Client: This site mixes greasy side chains with lysines, arginines and a glutamate, so a binder must cover nonpolar surface without stranding charges. The target is vacuolar protein sorting-associated protein 29 from Euglenozoa: MVLVLVVGDLHVPQRAASIPKVFTQMFTPGRIQLVLITGNVGCREMYDYFRSIVPDVYCAKGEFDSCWWPNVNSKHASDTDKLLQDTHVINVESLRIGLIHGHQAIPCGDRDMLAMLQRKLDVDVLVSGATHNNKVFEFGGHLFVNPGSITGAFTTRRLDVVPTFVLLDIQDKKVTSFSYAYAPGEGVGGEDFKIKRKTWIKDEEEEGEETQKPPASAVPPPPPPE

The starting nanobody, numbered sequentially like the target, is: EVQLVESGGGLVQPGGSLRLSCAASGFLRDIGSIIGWVRRAPGKGEELVARILPFFGVTSYADSVKGRFTISADISKNTAYLQMNSLRVEDTAVYYCAKWDLGEDDGTLYPEYWGQGTLVTVSS

This is the structural model for those sequences.
């Protein structure tokens, strides 16, 4: 089991002040083995925050990262600087995971363009951002993961972006994704977030693996008699 | 098979304390696990009292119990707990341990599994 934290599009401090506190309270050292950052972090301090959670933090370069990005091609580049690249391909269990910011896909977030990037990197799972919109989907036998913006950083098209991130539970060829969305007081028990789950298995043609569970508003069986 | 077995109910005076336990069937280590407590007072509907995501230790409470009740879980013992302090007469209810399942789209409104319930009576 490898637990992977997937985040991106922070834009701290340029477009957002911070990560919601309810999210940072979940990131206890020793539980997460790997962090993948899609890019557009905004400052070194936010990158260093994720380094404090786990040593293995890979960060792709977004189009707004130049102001804090070190010269990773310098002969003086540190071991930490190797984790700061335009793209990454990372082996986790039996899976190849690609990490790219995603502004390279034109139009941004387009499924066919993301599939071209997946094929170019030759990966099983493509992790990308740029859209500020949380989305996890299966296409062409491959998994595509976009964590959205963990800070809720605004875009040119909208100011009210919902803070989101993704956790991946990777067990060999099986990926269970947990998408978290900031929703103050709107969780079922009054939690400040909502969660949804998606399961994907490499090389299995079980598109119905996700049992057709009723929506949250569906009526479950009645509780036991008193 | 999901099994939930409550214990620790009883009679207590106002201002007193009780600790409820829920023995679970080994699902608490799952990242998406949600376990909690629902109570049903005589002639009243269900009230969600508290929930915990055991893997992360993230908790939530009904407004009526905040500051008085504490939910916790011990994953190694497959057990969830509800520490109930400063009990009031209106806390009198049958308390059910419950498990929620995460759907593909959103979390569920109602528990998928219920325990048998344990009676808590708060009276002077």
């Amino acid at each position: 089991m490898v637990l992977v934290l997937v985040v991106g599009d922070l834009h701290v401090p340029q477009r957002a002040a911070s990560i919601p506190k309810v999210f940072t309270q979940m990131f206890t050292p020793g539980r997460i083995q790997l962090v993948l950052i899609t890019g557009n972090v905004g400052c070194r301090e936010m990158y260093d925050y994720f380094r404090s959670i786990v040593p293995d933090v890979y960060c792709a370069k977004g189009e707004f990262d130049s102001c804090w990005w070190p010269n990773v091609n310098s002969k003086h580049a540190s071991d930490t600087d190797k984790l700061l690249q335009d793209t990454h391909v990372i082996n986790v269990e039996s899976l190849r995971i690609g990490l790219i910011h995603g502004h390279q896909a034109i139009p941004c977030g387009d499924r066919d363009m993301l599939a071209m990037l997946q094929r170019k990197l030759d990966v099983d799972v493509l992790v990308s951002g740029a859209t500020h919109n949380n989305k996890v989907f299966e296409f062409g036998g491959h998994l595509f993961v976009n964590p959205g913006s963990i800070t809720g950083a605004f875009t040119t098209r909208r100011l009210d972006v919902v803070p989101t991130f993704v956790l991946l539970d990777i067990q060999d060829k099986k990926v269970t994704s947990f998408s978290y969305a900031y929703a103050p007081g709107e969780g079922v028990g009054g939690e400040d977030f909502k969660i949804k789950r998606k399961t994907w298995i490499k090389d299995e043609e079980e598109e119905g693996e996700e049992t057709q569970k009723p929506p949250a508003s569906a009526v479950p069986p009645p509780p036991p008699p008193e | 098979e999901v099994q939930l077995v409550e214990s620790g109910g009883g009679l207590v005076q106002p201002g007193g304390s009780l600790r409820l336990s829920c023995a679970a069937s080994g699902f608490l280590r799952d990242i998406g696990s949600i376990i909690g407590w629902v109570r049903r007072a005589p002639g009243k509907g269900e009230e969600l009292v508290a929930r915990i995501l055991p893997f992360f230790g993230v908790t939530s409470y009904a407004d009526s119990v905040k500051g008085r009740f504490t939910i916790s879980a011990d994953i190694s013992k497959n057990t969830a707990y509800l520490q109930m302090n400063s009990l009031r007469v209106e806390d009198t209810a049958v308390y059910y341990c419950a498990k929620w399942d995460l759907g593909e789209d959103d979390g569920t409104l109602y528990p998928e599994y219920w325990g048998q319930g344990t009676l808590v009576t708060v009276s002077s």

Consultant: All structures here are computed, and each substitution's effect is inferred from the predicted interface rather than measured. Every trial modifies the incumbent, the best design so far.

Client: What about Y110L in the binder's CDR3? The tyrosine rests against target P220.

Consultant: It is predicted to bind worse. No reliable pose emerges, so contacts cannot explain why.

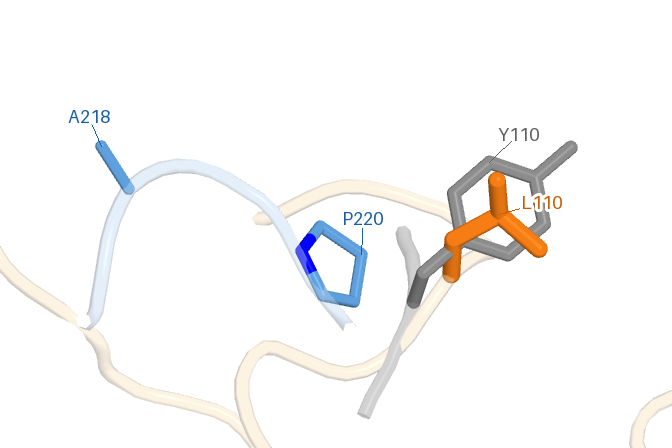
Y110L near target A218 and P220, with the old side chain gray, the new one orange and target residues blue. Each close-up shows one of several predicted models, with close polar atoms joined by dashes; some don't hold up in repeat predictions, and the text doesn't count them.

Client: And P111I next door, where proline only grazes target P220?

Consultant: Predicted affinity rises, making this the incumbent. Isoleucine merely brushes target P221, and binder R40 loses a hydrogen bond to target P224, so the contacts leave the gain unexplained.

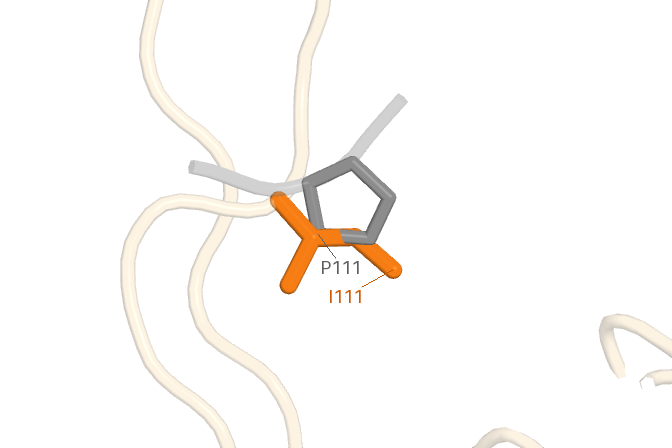
P111I, with no target residue close enough to draw.

Client: In CDR2, F55 lies against target L3 and R31, its backbone hydrogen-bonding to R31. What does F55Y do?

Consultant: It ranks about the same, so phenylalanine stays. Tyrosine keeps those contacts and adds a hydrogen bond to R31's backbone, which may only replace one made with water.

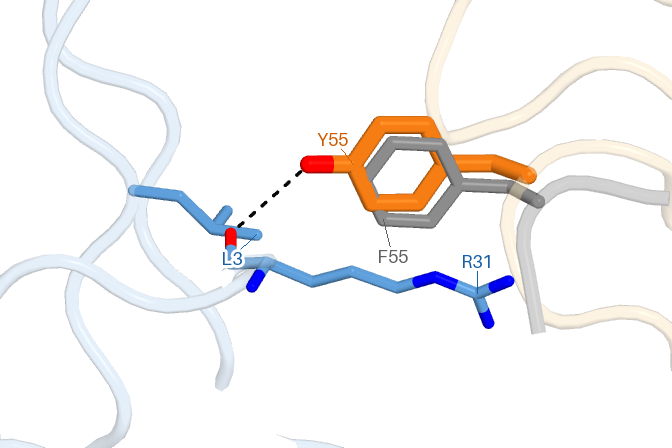
F55Y beside target L3 and R31.

Client: How about F55L together with R51S? Binder R51 touches target V188, hydrogen-bonds to its backbone and forms a salt bridge with E191.

Consultant: Predicted affinity holds level, and neither is kept. Serine hydrogen-bonds to E191, while leucine retains R31 but gives up L3, which binder F56 picks up. Either substitution could be masking the other's effect.

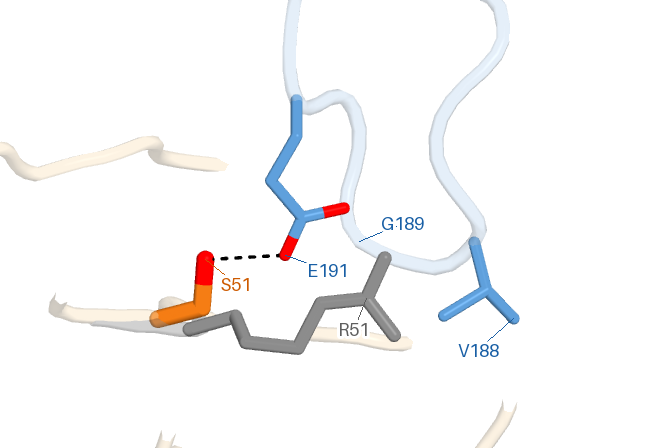
R51S near target V188, G189 and E191.

Client: What if R51Y alone replaces the arginine holding target V188 and E191?

Consultant: The design ranks far worse and has no dependable pose. Perhaps a rigid, neutral ring cannot fit where the flexible, charged arginine does.

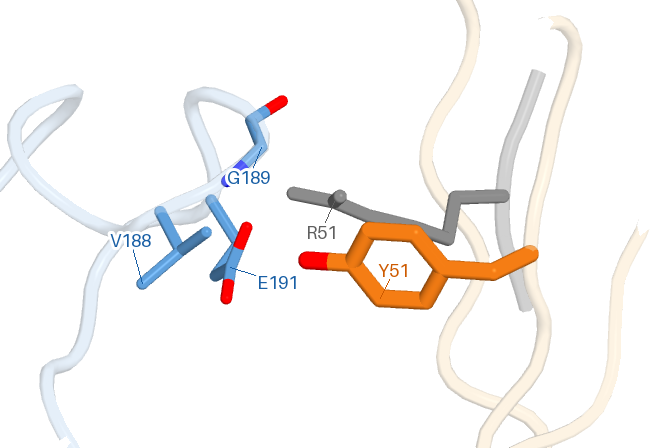
R51Y with target V188, G189 and E191.

Client: F56 in CDR2 sits against target M26 and L167. How does F56Y fare?

Consultant: It is computed to be unfavorable, although tyrosine keeps both contacts and hydrogen-bonds to target Y180. Burying a hydroxyl in this greasy spot may cost more than the bond repays.

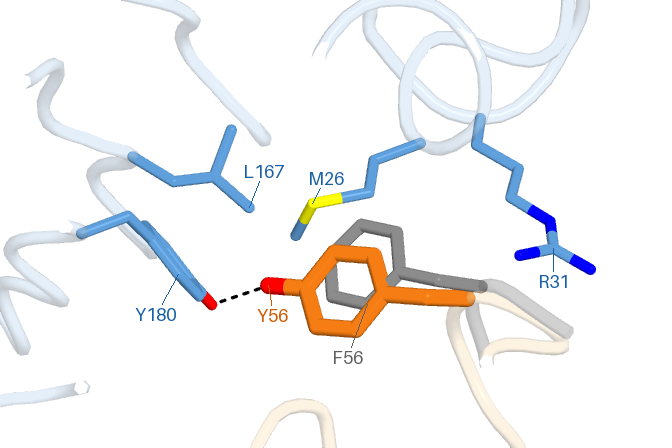
F56Y among target M26, R31, L167 and Y180.

Client: Back at the arginine that spans target V188 and E191, what about R51N?

Consultant: Predicted affinity falls. Asparagine scarcely reaches target V188, G189 and E191, and probably suffers from making neither arginine's salt bridge nor serine's hydrogen bond.

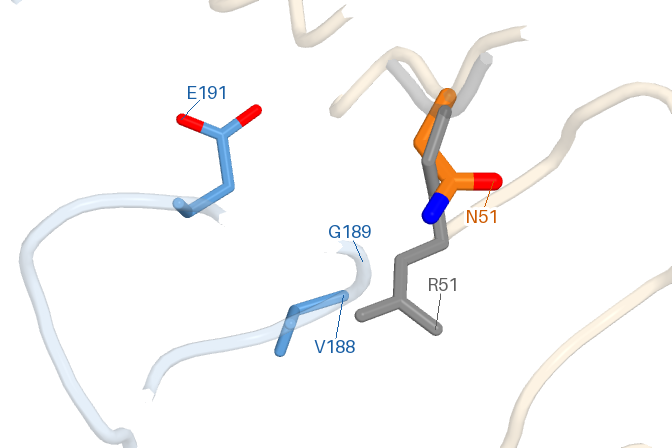
R51N beside target V188, G189 and E191.

Client: And F56W, enlarging the ring that meets target M26 and L167?

Consultant: The ranking hardly moves, so the incumbent stands. Tryptophan additionally touches target F27, R31 and Y180 and hydrogen-bonds to the latter two. Its wider coverage may just offset the cost of accommodating a bigger, partly polar ring.

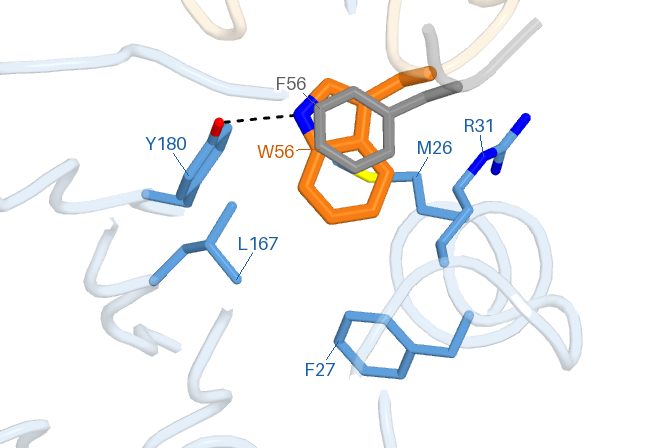
F56W among target M26, F27, R31, L167 and Y180.

Client: In CDR3, G103 skims target R197, and G107 skims I195 and K196. What happens with G103L plus G107W?

Consultant: The pair is predicted to bind better, and both are carried forward. Leucine meets target P215, while tryptophan spreads over S179, A181, K194, I195 and K196. Binder D105 also gains a salt bridge to K196. Covering that strand surface plausibly helps, but this trial cannot divide the credit.

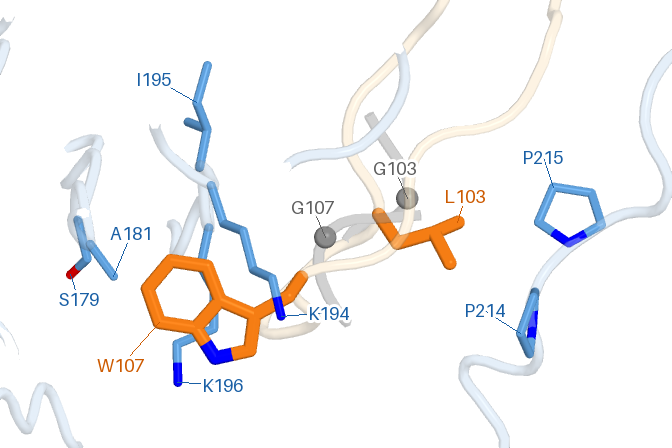
G103L and G107W with target S179, A181, K194 to K196, P214 and P215.

Client: What about R51H with F56M, changing the binder's partners for target V188 and E191, and for M26 and L167?

Consultant: Predicted affinity falls steeply. Histidine touches V188 and hydrogen-bonds to E191, but loses the salt bridge and the bond to V188's backbone. Methionine still meets M26 and L167. A ring at 51, the loss of one at 56, or both could be responsible.

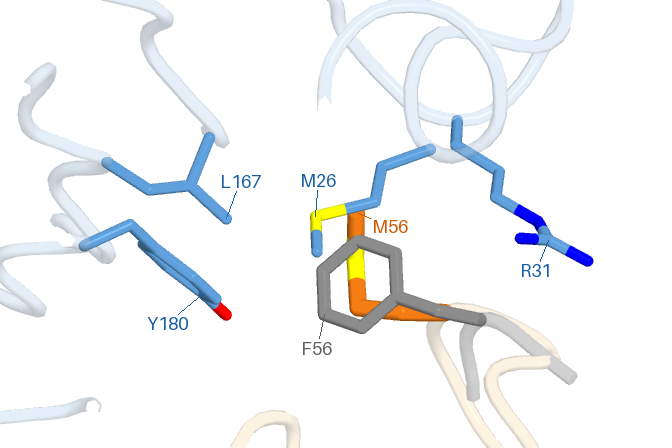
F56M near target M26, R31, L167 and Y180.

Client: T108 in CDR3 has no lasting contact with the target. What does T108G do?

Consultant: It ranks better and joins the incumbent. Glycine makes a backbone-to-backbone hydrogen bond with target I195, probably because its flexibility lets the loop settle along the strand. Elsewhere, binder F56 gains a backbone hydrogen bond to target R31 and binder D105 meets target K198, while binder I31 leaves target M1.

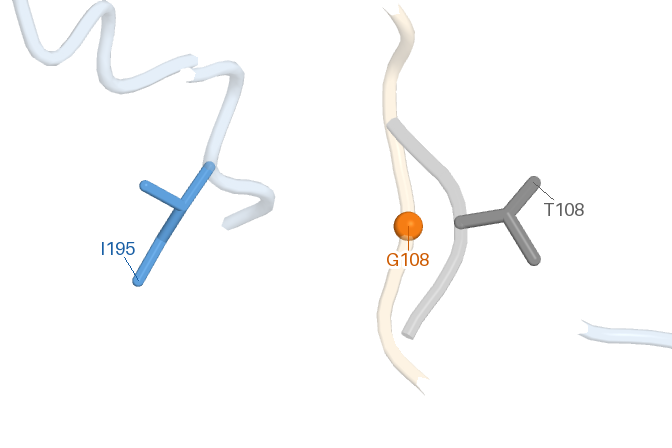
T108G beside target I195.

Client: How does F55Y fare in this incumbent, where phenylalanine still touches target L3 and R31?

Consultant: Again it is computed to be neutral and is not kept. The extra hydrogen bond to R31's backbone returns, apparently worth little.

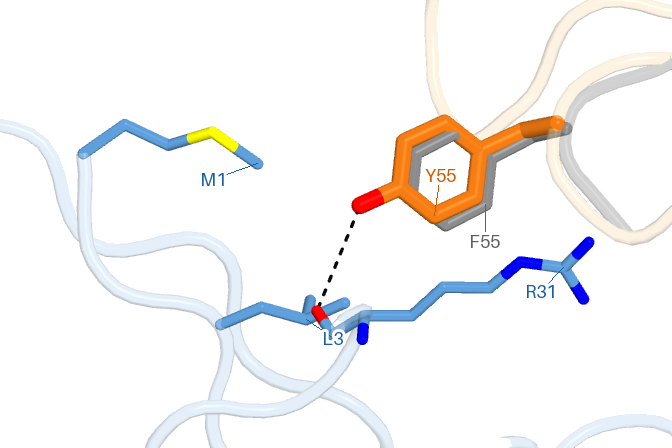
F55Y with target M1, L3 and R31.

Client: D105 in CDR3 forms salt bridges with target K196 and K198 and pairs its backbone with that of R197. What about D105W?

Consultant: It is predicted to bind far worse. Tryptophan leans on K198, but both salt bridges and the backbone bond vanish, and binder E104 loses its contact with K198. The bulk may pry the loop off the strand.

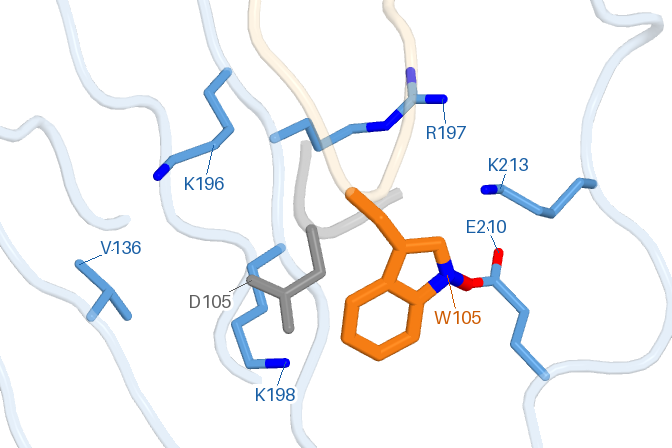
D105W near target V136, K196, R197, K198, E210 and K213.

Client: And G108W, where glycine bonds to the backbone of target I195?

Consultant: That substitution ranks worse. Tryptophan finds no stable partner, the backbone bond disappears, and binder W107 loses contact with target Y180. Since threonine also lacks this bond, a side chain here probably obstructs the pairing.

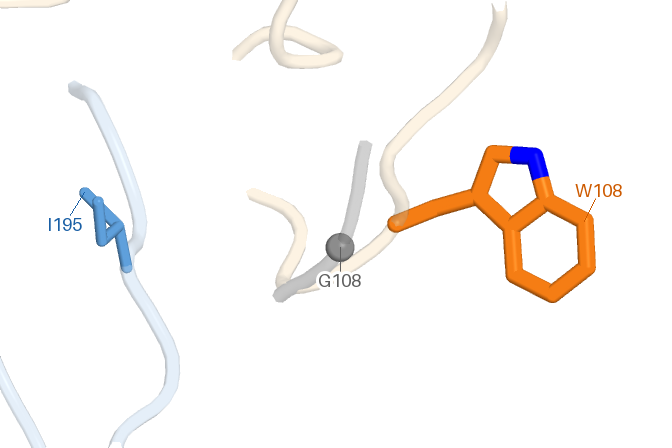
G108W beside target I195.

Client: What about D105G, removing the carboxylate that engages target K196 and K198?

Consultant: Predicted affinity is essentially unchanged, and aspartate stays. Glycine loses both salt bridges but preserves the backbone bond to target R197. That suggests tryptophan's penalty comes more from bulk and disrupted backbone pairing than from lost charge.

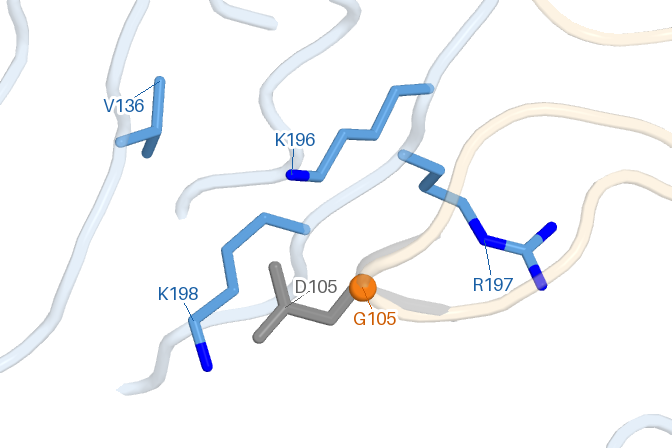
D105G near target V136, K196, R197 and K198.

Client: Which design comes out best overall?

Consultant: The one carrying P111I, G103L, G107W and T108G, which ranks far better than the start and has a confidently modelled interface: EVQLVESGGGLVQPGGSLRLSCAASGFLRDIGSIIGWVRRAPGKGEELVARILPFFGVTSYADSVKGRFTISADISKNTAYLQMNSLRVEDTAVYYCAKWDLLEDDWGLYIEYWGQGTLVTVSS

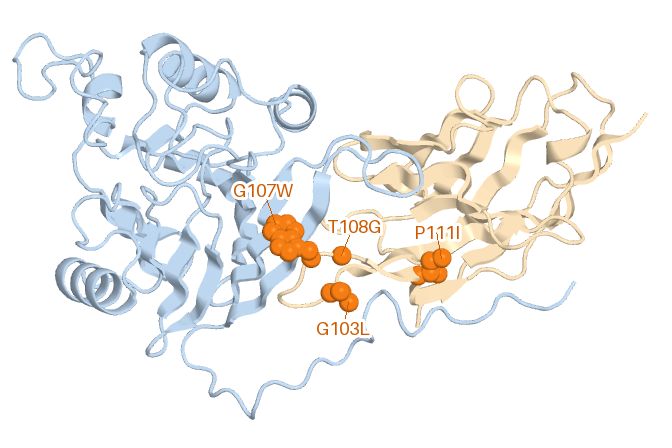
The whole final complex, with the target pale blue, the binder pale orange and side chains that differ from the start as orange spheres.

Client: So what does this target want from a binder?

Consultant: The predictions favor a CDR3 that pairs its backbone with target I195 and R197. That means glycine at binder 108 and something small at 105, where charge appears optional. Tryptophan at 107, covering the strands, is favored together with leucine at 103, and so is isoleucine at 111, for unclear reasons. Binder I31 and L102 contact target F178, and binder D101 and E104 form salt bridges with target R197, though no trial tests them.

In CDR2, the predictions support arginine at 51 facing target E191, with serine tolerated alongside F55L. Phenylalanine suffices at 55 against target L3, and at 56 against target M26 and L167. They argue against tyrosine or asparagine at 51, tyrosine at 56, R51H combined with F56M, tryptophan at 105 or 108, and leucine at 110.